Designing a minibinder against Max-like protein X

The binder covers a mostly helical surface of Max-like protein X from Rhabditida, where leucines, valines and aromatic rings lie among charged residues. The starting design has 85 residues and three helices. All structures and binding outcomes here are computed, and none has been checked by experiment.

Target sequence: MNTNGGSAQSIDKKKETHLRCERQRREAINNGYNELRELLPQSMSSLGCKTTNASILFRSSDYIQQLTAKLENQEEELSKLRSKVAALQMIASEYENLSMENYPQLEESRDQQALIRLLEMVFESFKKDVDTSDYEKLTKTLLAWVEKLDYKSISIEALAHLYTTNA

Starting binder: MDLLQELLRKLAKILREGKENGEDIEDVLNEIFDTFFDFFGMLMAEFSDVFGEDFLDKVKKKFKKEFDDFMEAVLEEAEEDEEDN

The predicted pose of the binder on its target:
Amino acid sequence: MNTNGGSAQSIDKKKETHLRCERQRREAINNGYNELRELLPQSMSSLGCKTTNASILFRSSDYIQQLTAKLENQEEELSKLRSKVAALQMIASEYENLSMENYPQLEESRDQQALIRLLEMVFESFKKDVDTSDYEKLTKTLLAWVEKLDYKSISIEALAHLYTTNA
Amino acid sequence: MDLLQELLRKLAKILREGKENGEDIEDVLNEIFDTFFDFFGMLMAEFSDVFGEDFLDKVKKKFKKEFDDFMEAVLEEAEEDEEDN
């Protein structure tokens, strides 16, 4: 009575295990390609004869490059817009007081008047501090004056003086 | 920001070359005025949609006239002092 039988199915189980692992690997790869395809903008190519996995990779790489360039451009534009908003907010804040002085006919020139006042304040500072009588005095006083010039603070102060009667 | 350092470099060059070449101080001051006005125009470039080039040119001409009148008065006082001596 021989009792050592029944291992014939272990060969079939190993074959099934190998096939199952290979199928799972292929399915994971295919799922990855499908996820990339869903992220790509709609470009169902009736002109592109096939949507191969290689085509999906090339389009994904190109799309990432486009998104990277767009992000860089948007960051630059956002920085410029933030600077513009900050500057316009300073000007608008000062112009709220000007509406009491009645400048309705020159609304588009309110910013122009603010620039004129800024330049007037800078020029008066120049006349006060810079000695133009000879080269040596000019060189010393002009360069020192420019180094002390805080154009952002002067800009804010000029706009404030334009809108107020008090220095 | 290097805008102020750029301004200083340009002004120092104008002053140095004007002295070395024997330029009249009035000509050097005109160059300084142009450089300084361009610097303020560039500083305000973020507001370019607000000011426009025609407006900036009119403002430059206005302040150029006031600048020239001031320079003339300063130089006339210096000449009068020399004559009195």

Binder helix 1 lies along target Y135 to E147, helix 2 reaches target W145 and Y151, and helix 3 follows target Q112 to T132. Below, residues belong to the binder unless marked as the target's. Each variant is made from, and compared with, the best design so far, called the reference.

What does D24N/L43V/D49G do to the starting design?

Result: Predicted binding is stronger, and this becomes the reference. In helix 2, the smaller V43 still meets target Y151. Loop positions 24 and 49 make little or no contact. M44 gains target A114 and L118, so better hydrophobic packing may contribute, though no single edit can be credited.

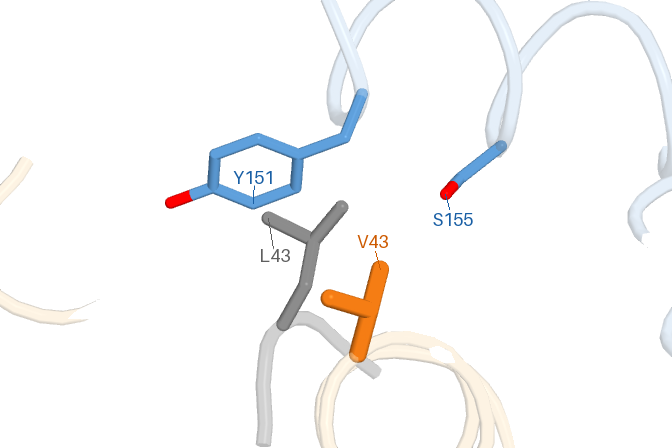
L43V beside target Y151 and S155, with the old side chain gray, the new one orange and target residues blue. Dashes in these pictures mark polar contacts in a single prediction; the text counts only contacts that most of the models share.

How does G18M/S48R/F70Y fare?

Result: The modelled interaction gets much weaker, and the variant cannot be placed reliably. In the reference, G18 makes a backbone hydrogen bond to target Y135, S48 touches target D111, and F70 meets target F126 and K127. Long side chains at 18 or 48 may crowd the interface.

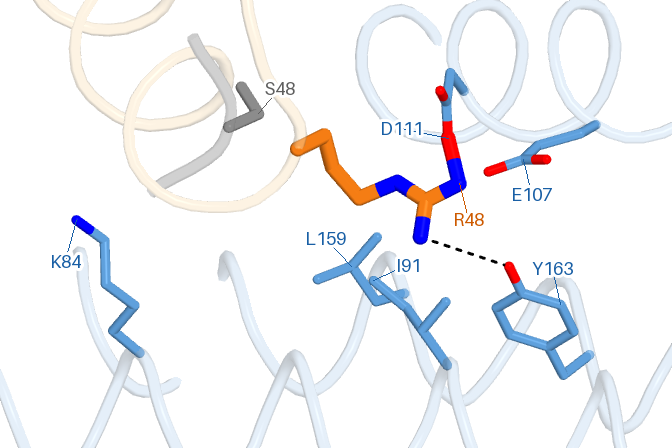
S48R with target E107, D111, L159 and Y163.

What about S48T/K58E/F70Y?

Result: The predicted effect is positive, and all three edits carry forward. In helix 3, Y70 trades target F126 for F123 and adds a hydrogen bond to the backbone of target K127, plausibly through its new hydroxyl. T48 stays against target D111, while position 58 remains off the interface. F70Y alone therefore probably did not cause the previous setback.

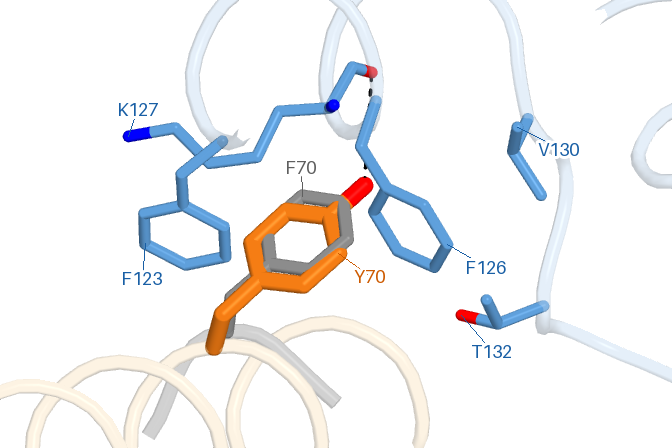
F70Y with target F123, F126 and K127.

How does L8R/K19G/V74L compare?

Result: Predicted binding is essentially unchanged, so the reference stays. In helix 1, R8 forms a salt bridge with target E147 but leaves target L143. G19 keeps the backbone hydrogen bond to target Y135 without the packing, and L74 loses target S133. The new charge pair may offset these losses.

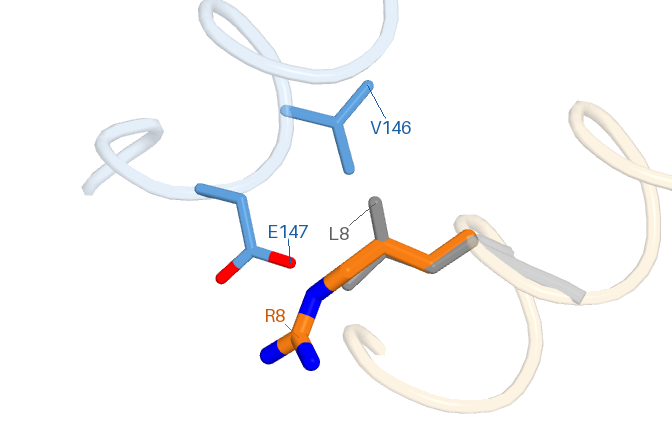
L8R with target V146 and E147.

What follows from L11P/F36M/F63E?

Result: The combination is computed to be highly unfavorable, with no dependable bound structure. L11 and F36 had shared target L142 and V146, while F63 lay against target I116, L119 and E120. Proline may disrupt helix 1, methionine removes a central ring, and glutamate could repel target E120.

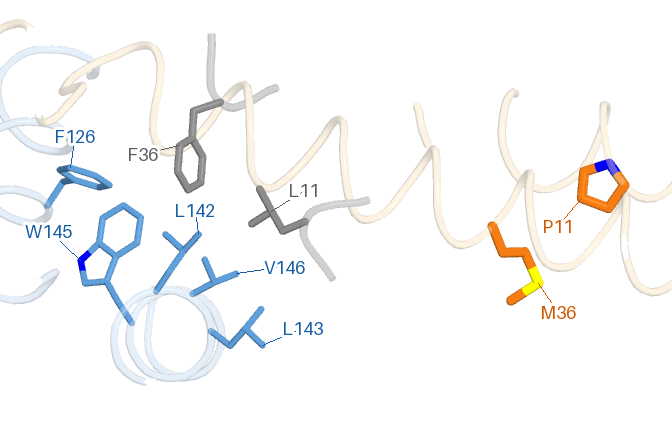
F36M and L11P with target F126, L142, W145 and V146.

What happens with L15Y/L29Q/V43I?

Result: Predicted binding is far weaker, and the binder's placement is uncertain. L15 and L29 both met target L138, a greasy spot that may suit neither bulky tyrosine nor polar glutamine. V43I, by target Y151, is chemically milder but is not tested alone.

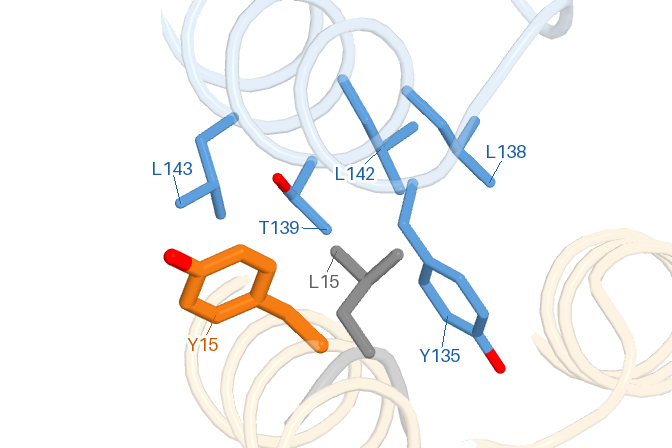
L15Y with target L138, T139 and L143.

Where does L8H/K19Y/F67H lead?

Result: The modelled interaction gets much weaker. H8 keeps leucine's neighbors, and Y19 still touches target Y135 but loses the backbone hydrogen bond. In helix 3, H67 lets go of target F126, and Y70 loses its bond to target K127. Histidine may be too polar to replace that phenylalanine.

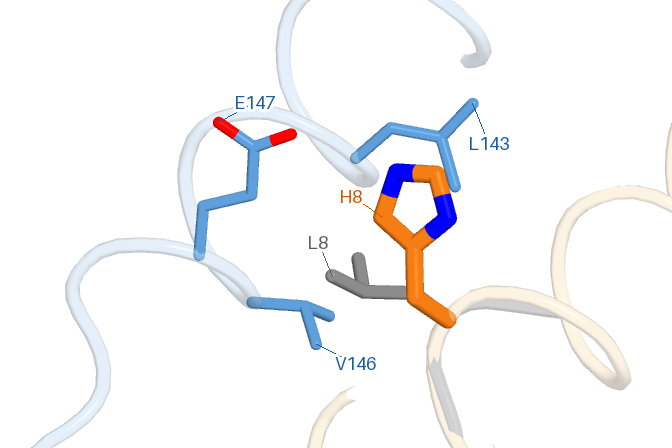
L8H with target L143, V146 and E147.

What is the effect of I32T/F40M/E58K?

Result: The predicted effect is strongly negative. In helix 2, M40 exchanges target V122 and L149 for L119, while F36 shifts toward the vacated residues, leaving target F126, L142 and V146. This suggests that the F40 ring organizes the central packing. T32 still meets target L142, with less hydrophobic surface, and position 58 stays unengaged.

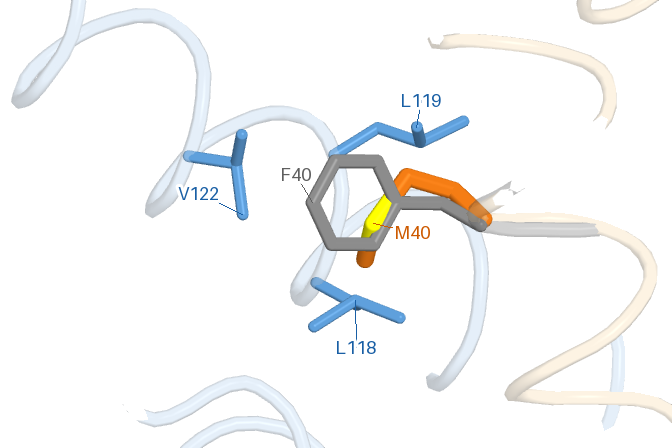
F40M with target L118, L119 and V122.

How does M1D/K19V/V28K turn out?

Result: The modelled interaction gets stronger, making this the new reference. Where M1 had no lasting contact, D1 hydrogen bonds to target Y151. V19 and K28 both rest against target Y135, and although position 19 loses its backbone hydrogen bond to that tyrosine, N24 and I25 gain such bonds. Either tyrosine site could account for the gain.

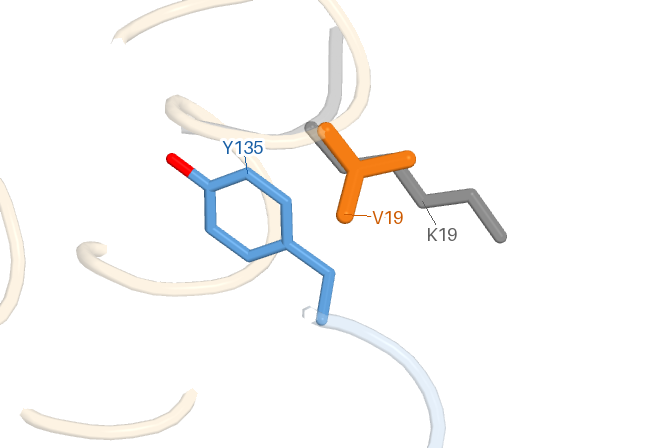
K19V with target Y135.

What comes of D1I/L3I/F40V?

Result: Predicted binding is much weaker. I1 loses the hydrogen bond to target Y151, although I3 settles against that ring. V40 gives up target V122 and L149, and F36 again moves toward them, away from target L142 and V146. The resemblance to F40M supports a need for a large ring at 40.

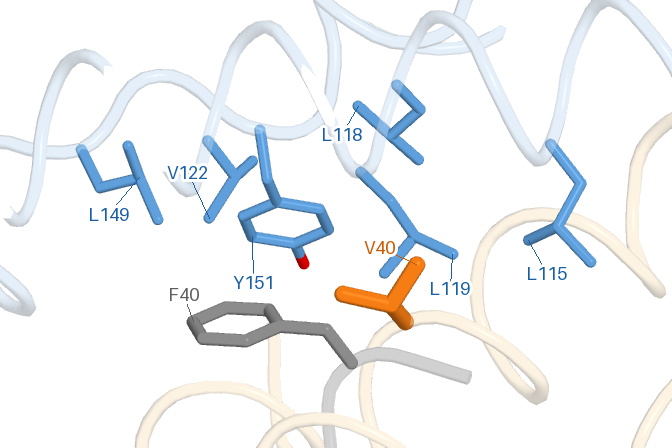
F40V with target L118, L119, V122 and L149.

And D1P/I25L/T48S?

Result: These edits are computed to be unfavorable. P1 lacks aspartate's hydrogen bond to target Y151. At the start of helix 2, L25 loses target L138 and the backbone bond to target Y135, suggesting that side-chain branching matters there. S48 retains target D111.

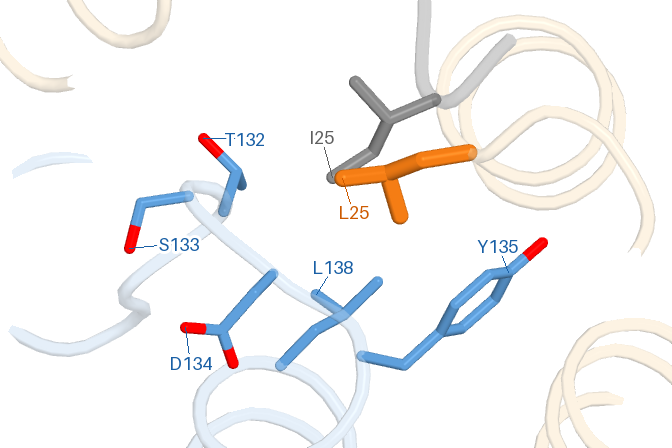
I25L with target D134, Y135 and L138.

What does L4F/A12V/T48N do?

Result: The modelled interaction gets far weaker. F4 adds target Y151, N48 hydrogen bonds to target D111, and position 12 still only grazes target L143. However, L7, L8 and F47 lose target V146, E147 and I156, respectively. These mixed changes do not clearly explain so large a drop.

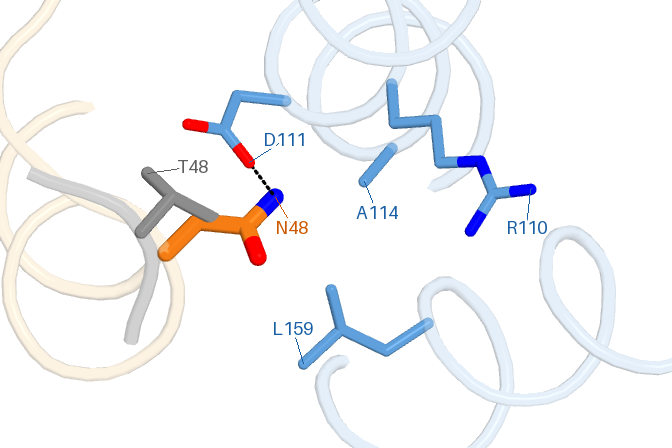
T48N with target D111, A114 and L159.

How does A12Y/F63V/E66P perform?

Result: Its predicted effect is strongly negative. In helix 3, the shorter V63 keeps target I116 and L119 but no longer reaches target E120. Positions 12 and 66 remain marginal contacts. Proline at 66 may instead act by distorting the helix, since it cannot donate a backbone hydrogen bond.

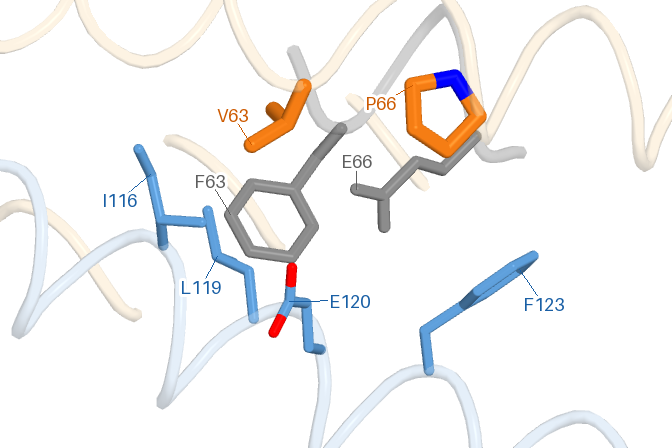
F63V and E66P with target I116, L119, E120 and F123.

What about L8F/I25V/E66Y?

Result: Predicted binding is far weaker, and no trustworthy complex emerges. L8 had fitted against target L143, V146 and E147, where a ring may be too bulky. Valine may underfill the site of I25 beside target Y135 and L138. E66 had only brushed target F123.

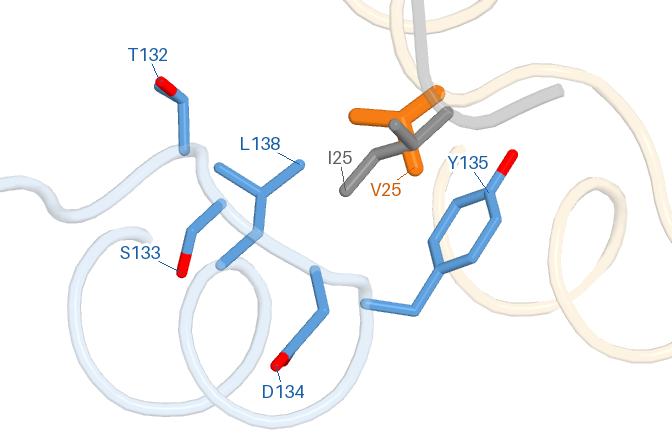
I25V with target D134, Y135 and L138.

What changes with F36L/F47I/F55E?

Result: The modelled interaction gets weaker. In helix 2, L36 retains only target W145, and I47 only target L159. In helix 3, charged E55 abandons target Q112, L115 and I116. New contacts from F33 to target F123 and F126 may partly cushion the loss of these rings.

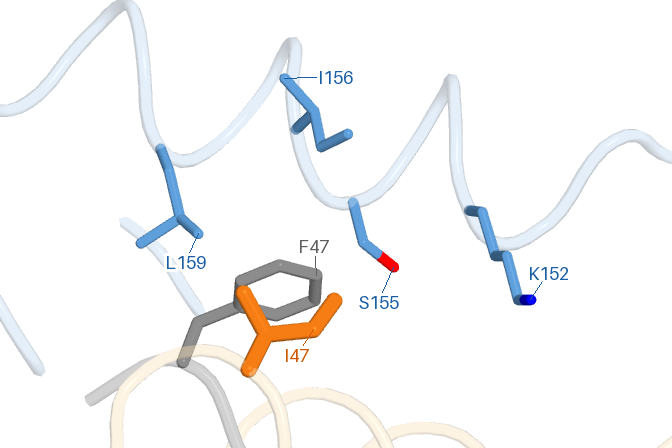
F47I with target S155, I156 and L159.

How does L15I/V43M/L56I compare?

Result: The set is computed to be very unfavorable. I15 keeps target L138 and T139, and I56 remains peripheral. The longer M43 leaves target Y151 for A86 and M90, while F39 also loses target Y151 and F40 loses target L118. Helix 2 may be seated less well, despite a new salt bridge elsewhere between K62 and target E120.

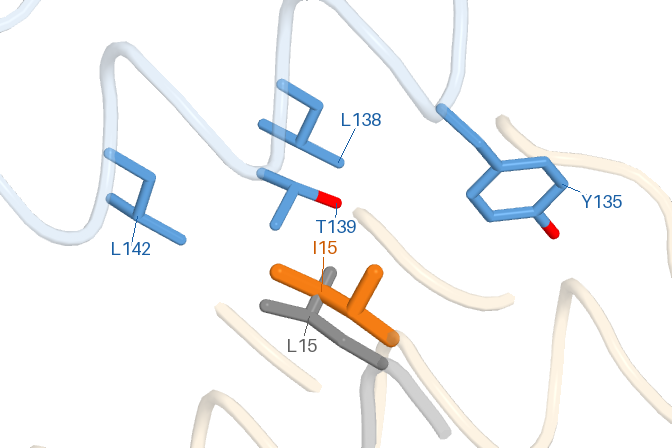
L15I with target Y135, L138, T139 and L142.

What happens with L3F/F37P/F39Y?

Result: Predicted binding is much weaker, leaving the bound arrangement unresolved. F37 had met target L119, and proline there probably disturbs helix 2 besides removing a ring. The other edits add bulk near target Y151, so their share cannot be separated.

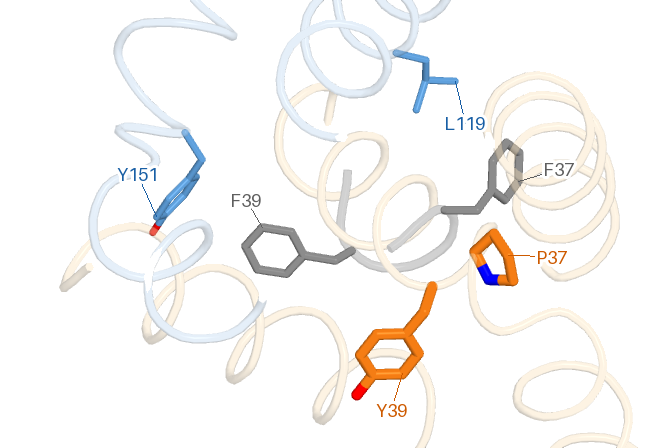
F39Y and F37P with target L119 and Y151.

The best design overall carries M1D/K19V/D24N/V28K/L43V/S48T/D49G/K58E/F70Y. Its predicted binding is far stronger than that of the start, and its interface is modelled with confidence.

Final binder: DDLLQELLRKLAKILREGVENGENIEDKLNEIFDTFFDFFGMVMAEFTGVFGEDFLDEVKKKFKKEFDDYMEAVLEEAEEDEEDN

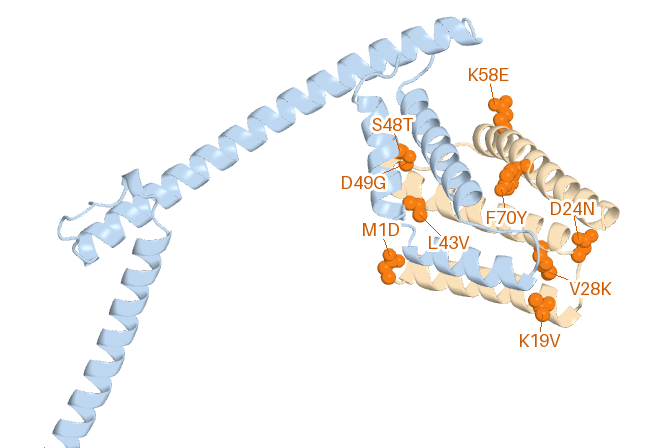
The whole final complex, with the target pale blue, the binder pale orange and side chains that differ from the start as orange spheres.

What does this target want from a binder? Because edits came in groups, preferences at single positions are inferences. The predictions favor an aromatic center, with F36 on target L142, W145 and V146, and F40 on target L118, V122 and L149. F47, F55, F63 and F67 extend that hydrophobic face. Aliphatic L15, I25 and L29 suit the patch around target L138, and a compact valine at 43 suits target Y151.

At the edges, the predictions favor hydrogen bonds: D1 to target Y151, backbone bonds from residues 23 to 25 to target Y135, and Y70 to the backbone of target K127. They disfavor proline within helices, smaller or polar replacements for the central phenylalanines, and side chains larger than threonine at 48.